The target is an allene oxide cyclase barrel-like domain-containing protein from Mycolicibacterium phocaicum: MSTTPGRPAWTSGLPGPGDQFIFSGDVFDRQGGTKLGRTAGQCTTLSGNATSGDVSCTETFILDGGQISVQTLADRAAVFSKGETVPMSIVGGSGKYSKARGDGTVQVPPEVPNQTDANFVLNVLTN

The starting design is an 88-residue minibinder: PFLNIEIKVVGDGVFFLPDGRVILILTDREIFYDDDGNVVLTLVVSRITVYDPDDDEYYYYRVRRYFDEDGNLLDRIEEEVDEDDFDE

Structure prediction before any mutation:
């Protein structure tokens, strides 16, 4: 049990395969900005041990006019503990993002630990 | 065409932990404007429920985050609360 009961101890000791995080949210162009759409996804720990591990994440953004889907496989600590910016792939889209490809990055802000916030940069090639 | 899209996500989540704990996070956002309609402050409130199967107990937390017009974090206030007090 954490000795600091005022915060959730959800990421401490994420030790191995099968751990899961399911999330959804609103999408904005900046903090305090206009809502652009919504999103949902999941992360699952696929490998590793107490000192290392890989997390697989998928997420789809529902934006005006279409969808963009992304995925990544990343070091678990880099994403959830260290707040590092990690690469991700754009794997498809729909509507005005039909045939979407490209790359991007995701960062879980380090100043907001144990939260569902995330920052994405997507470089999208479309039709 | 090539597009660069920057996205900030604020939202909800459920964590399933190996020891059986479940953590639910629900988040709401409120924007405050000046007399000319410009954003001056954004408040993001996260309401966090933790089920701990070792105790068979629920714990509740509320996190308020305040952001300036440029999206910089000004203050973060985390409190343990009772369920009935989430909206206070």

The site centers on two target stretches, Q20 to F28 and A118 to V124, which form backbone hydrogen bonds with the binder's first strand. Other binder strands reach the target's N-terminal loop and its loop around V112. All structures and binding effects here come from prediction, not measurement. Each variant carries substitutions in the binder and is compared with the parent, the best design so far.

Q: What does V9A do in the first strand?

A: The ranking is essentially unchanged. Alanine keeps the backbone hydrogen bond to target A118 but gives up valine's packing against target T39, A118 and F120, which suggests that this packing is dispensable.

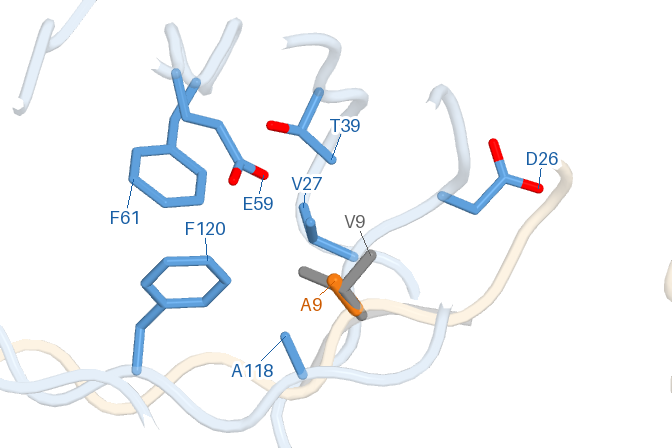
V9A near target T39, A118 and F120, with the old side chain gray, the new one orange and target residues blue. In every panel, a dashed line is a polar contact in that particular model; only those that persist from model to model count as bonds in the text.

Q: How about V9K+F67T, in the first and fourth strands?

A: This variant ranks level with the parent. Lysine's long hydrocarbon stem preserves valine's contacts and adds target V27, while its charged tip forms a salt bridge with target E59. Threonine largely loses phenylalanine's contact with target Q31, so the effects could cancel.

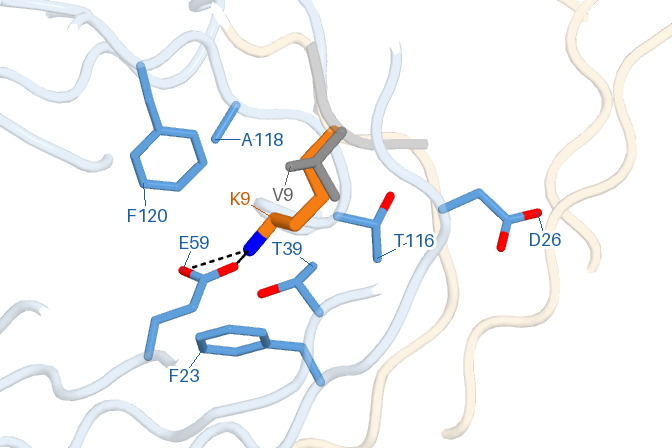
V9K beside target T39, E59, A118 and F120.

Q: What follows from S46R in the third strand?

A: It is predicted to destabilize the complex. Serine only grazes target Q115, whereas arginine hydrogen-bonds to target Q115 and T116 and pairs with target D117. Meanwhile, binder F67 and E69 lose hold of target Q31 and R30. The new contacts look favorable, but accommodating a bulky, charged group may cost more than they return.

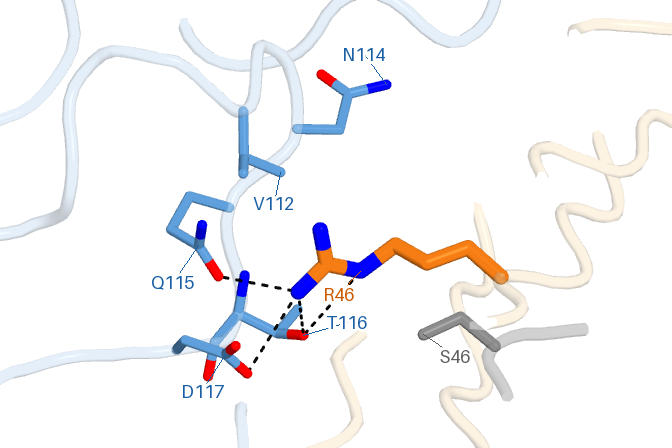
S46R near target Q115, T116 and D117.

Q: What happens with Y61W+E80R, in the fourth and fifth strands?

A: Predicted binding stays about the same. Tyrosine rests against target R7, and the larger tryptophan meets target W10 instead, apparently an even trade. Neither residue at binder position 80 makes a lasting contact.

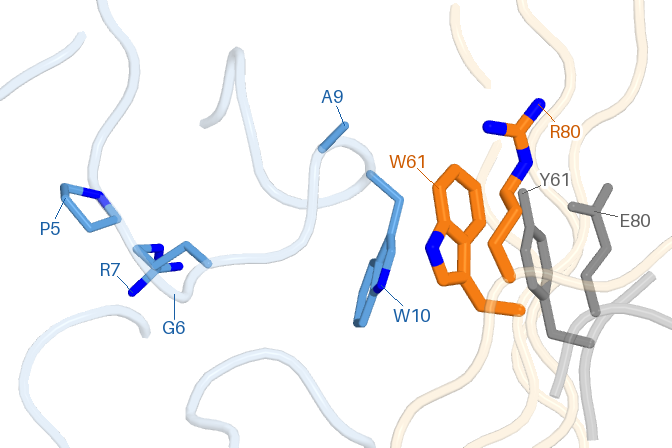
Y61W+E80R with target R7, A9 and W10.

Q: And D12G+I23V, in the first and second strands?

A: The predicted loss is large, and the binder can no longer be placed reliably. In the parent, D12 pairs its backbone with target S24 and I23 leans on target W10. Glycine may make the pairing strand too flexible, but the two substitutions cannot be judged separately.

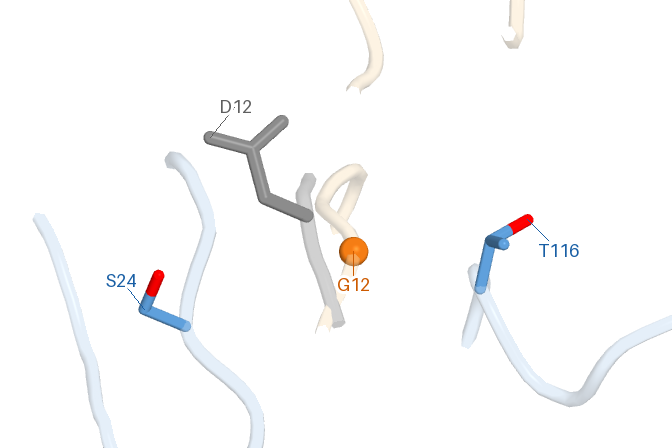
D12G with target S24 and T116.

Q: Does the charge reversal E78K matter in the fifth strand?

A: It makes little difference to the ranking. Glutamate lies against target R7, while lysine, sharing arginine's charge, finds no stable partner. Binder I23 also leaves target W10, so neither contact seems essential.

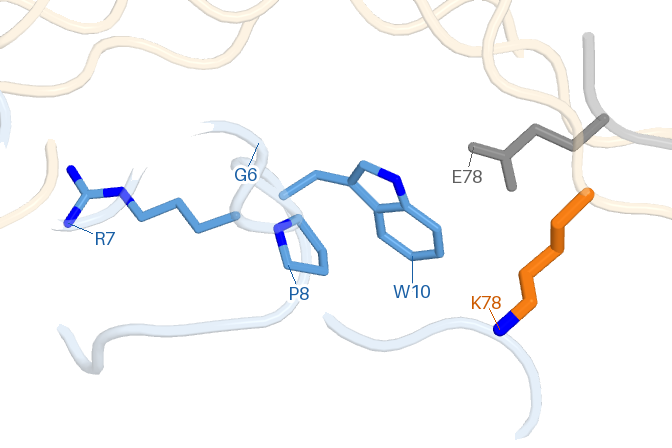
E78K near target R7, P8 and W10.

Q: What comes of F15L+G71Y, in the first strand and a loop?

A: There is no clear predicted change. Leucine covers target F21 as phenylalanine did, so an aromatic ring seems unnecessary. Glycine skims target Q31, and tyrosine merely skims target D117. The binder's F67 and E69 contacts vanish here too, so their loss alone probably does not explain S46R.

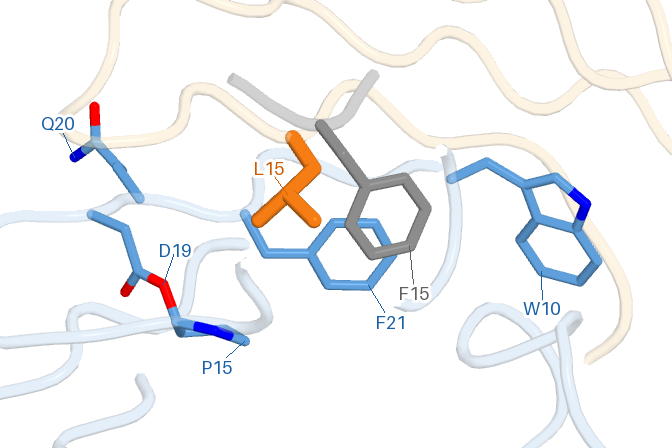
F15L beside target P15, D19 and F21.

Q: How does V10F+F15Y fare, with both in the first strand?

A: It ranks alongside the parent. Phenylalanine retains the backbone bond to target D26 and adds packing on target F28, Q31 and D117. Tyrosine keeps target F21 and reaches target L14. Binder V9 slips off target A118, and the extra aromatic surface brings no net advantage.

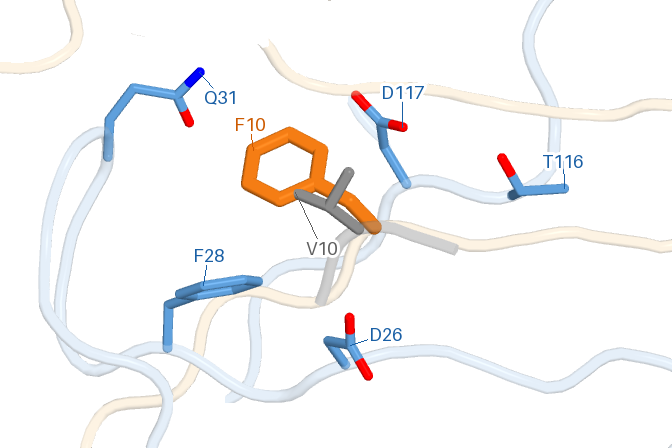
V10F near target D26, F28, Q31 and D117.

Q: What about E80F in the fifth strand?

A: The ranking holds steady. Glutamate has no persistent partner, while phenylalanine settles against target P8. Aromatic rings suit proline, but this contact on a terminal loop may be too peripheral to matter.

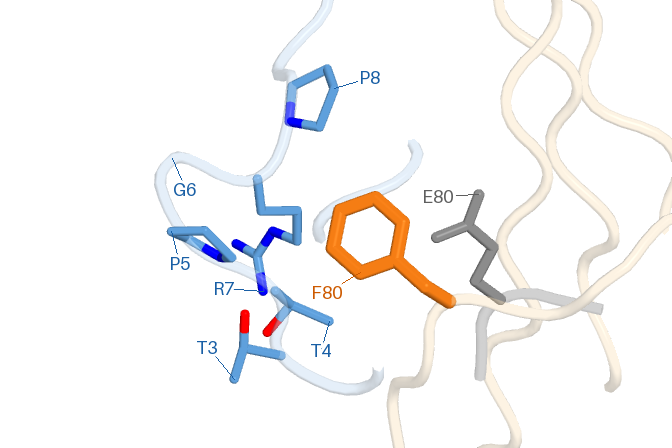
E80F beside target residues T3 to P8.

Q: What does G11A do in the first strand?

A: It is predicted to stabilize the complex and becomes the parent. Glycine's backbone already hydrogen-bonds to target T116, and with alanine the bond joins the two backbones. Alanine restricts the chain's freedom with very little bulk, which plausibly steadies the pairing.

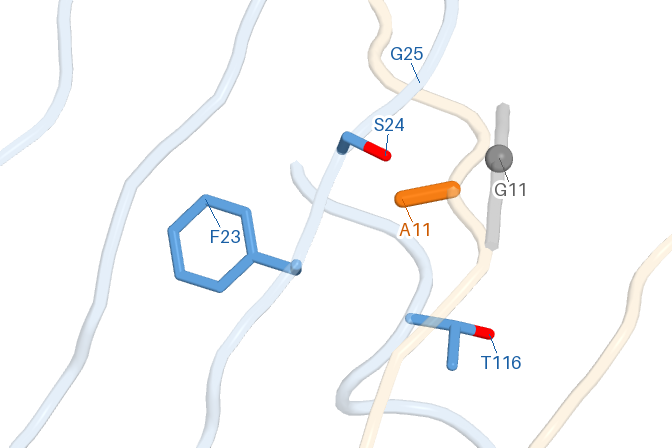
G11A with target F23, S24, G25 and T116.

Q: With G11A in place, what does the loop substitution D55E change?

A: The prediction hardly moves. Neither acid contacts the target consistently, and the charge is preserved.

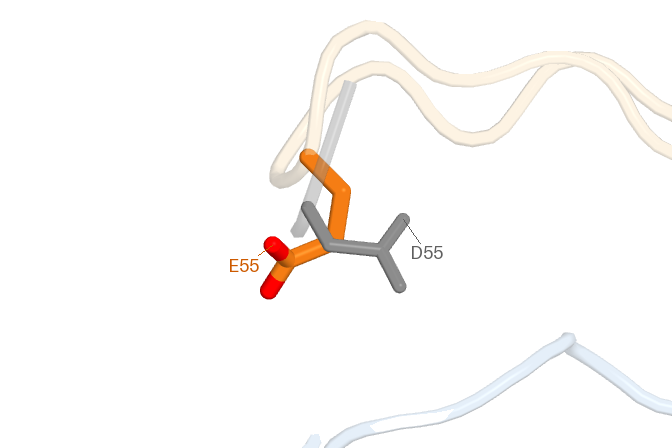
D55E, with no target residue near enough to draw.

Q: How does P1G+Y61G fare, at the N-terminus and in the fourth strand?

A: It comes out roughly even. Glycine at position 1 keeps the backbone pairing with target T126 but loses proline's packing. In this parent, binder Y61 only brushes target R7 and P8, so there is little contact to lose.

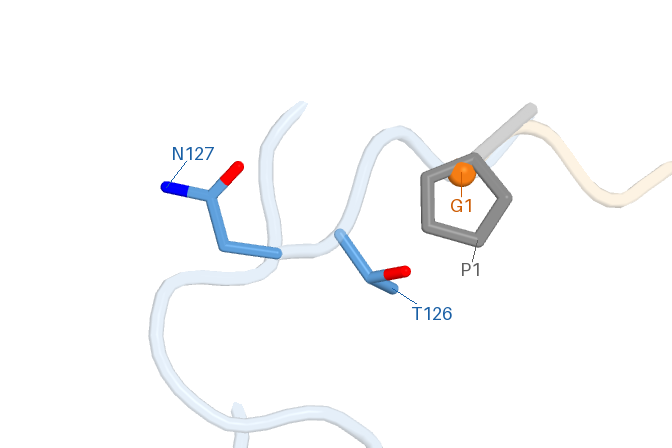
P1G beside target T126 and N127.

Q: What is the effect of I7A+F67M, in the first and fourth strands?

A: Neither a gain nor a loss is predicted. Alanine surrenders isoleucine's packing on target V27, F61 and F120 but keeps the backbone bond to F120. Methionine only grazes target Q31, where phenylalanine packed. As at position 9, the backbone seems to matter more than filling the hydrophobic patch.

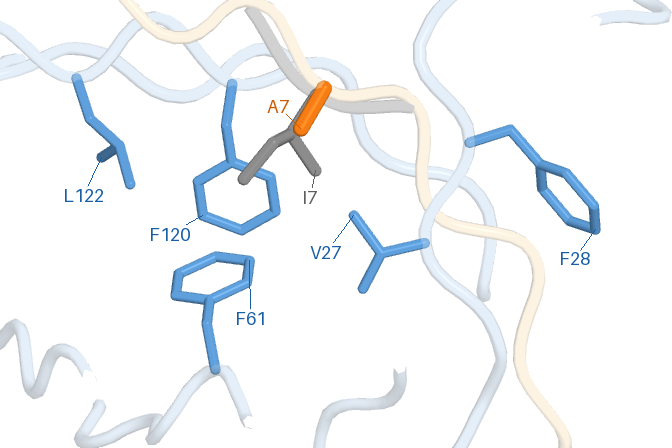
I7A facing target V27, F61 and F120.

Q: What does I31L do in the second strand?

A: This variant ranks higher and takes over as parent. Both isomers pack against target G32, and binder R29 gains a hydrogen bond to the backbone of target Q31. Moving the side chain's branch outward may let this loop sit more comfortably.

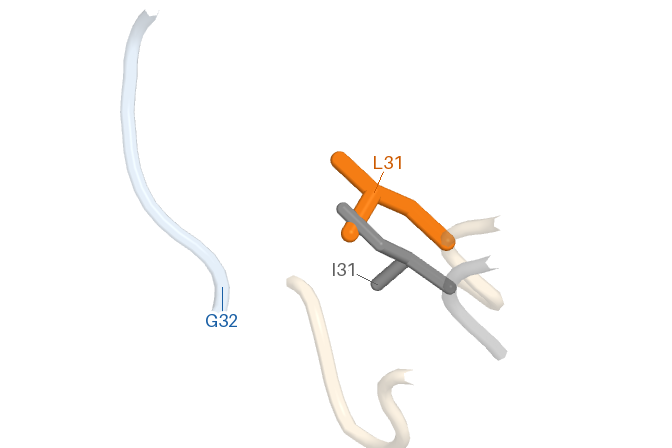
I31L beside target G32.

Q: Building on G11A+I31L, how does I7V+R76K fare, in the first and fifth strands?

A: It is predicted to bind better, and both substitutions carry forward. Valine, a good strand former, keeps the packing on target V27 and backbone bond to target F120, but drops the packing on target F61 and F120. Arginine only skirted target E111 and V112, whereas lysine hydrogen-bonds to the E111 backbone. Either substitution, or both, could be responsible.

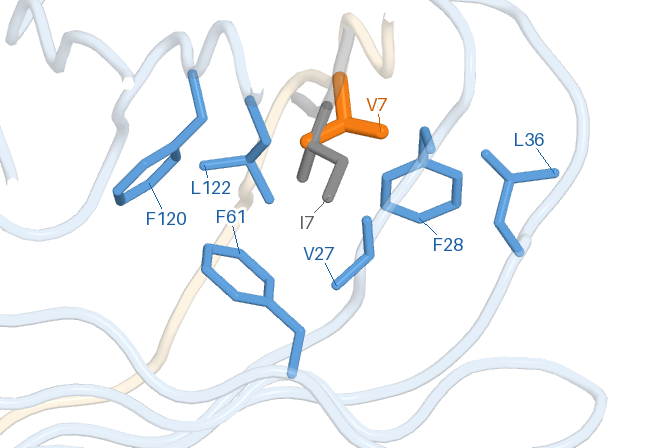
I7V facing target V27, F61 and F120.

Q: What happens with K76R+F86L, in the fifth strand and the C-terminal tail?

A: The ranking is much the same. Arginine loses the hydrogen bond to target E111, and position 86 has no regular contact with either side chain. This hints that valine contributed to the previous predicted gain, though F86L clouds the comparison.

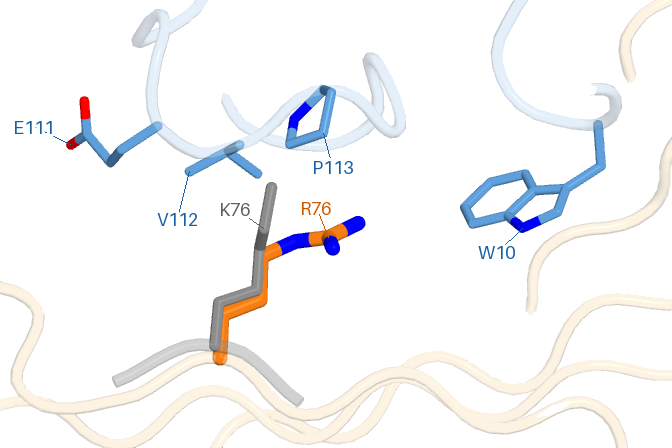
K76R near target W10, E111, V112 and P113.

The best design overall carries I7V+G11A+I31L+R76K. It ranks far higher than the start, with a confidently predicted interface: PFLNIEVKVVADGVFFLPDGRVILILTDRELFYDDDGNVVLTLVVSRITVYDPDDDEYYYYRVRRYFDEDGNLLDKIEEEVDEDDFDE

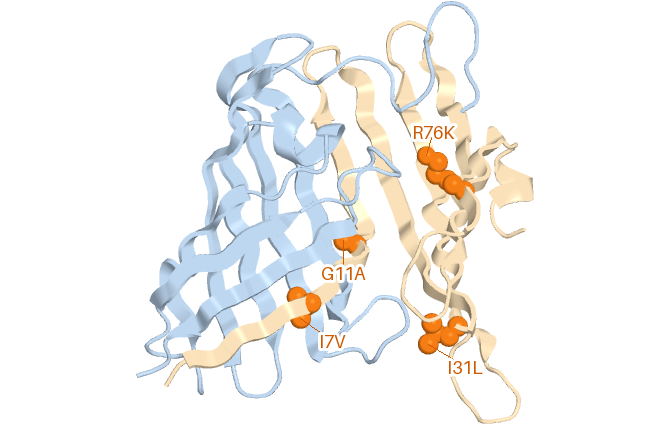
The final complex, with the target pale blue, the binder pale orange and the substituted side chains as orange spheres.

Above all, the predictions favor a well-ordered first strand. Binder positions 1, 3, 5, 7, 9 and 11 pair with the target backbone from T126 back to T116, while positions 8, 10, 12, 14 and 16 pair from F28 back to Q20. Along this strand they favor alanine over glycine at 11. A modest hydrophobic side chain suffices at 7, position 9 tolerates alanine or lysine, and 15 accepts leucine or an aromatic ring against target F21.

Beyond that strand, the predictions favor leucine at binder position 31 against target G32, beside binder R29 and its bonds to the same loop. In the final model, binder I48, V50, Y61 and V63 gather around target W10, and binder R65 forms salt bridges with target E111 and D117. Lysine suits binder position 76 but does not appear essential.

The predictions argue against arginine at binder position 46 and strongly against D12G+I23V. Added aromatic bulk at binder positions 10, 61, 71 and 80 brings no predicted gain in the variants tried, so extra contacts alone are a poor guide to a better design here.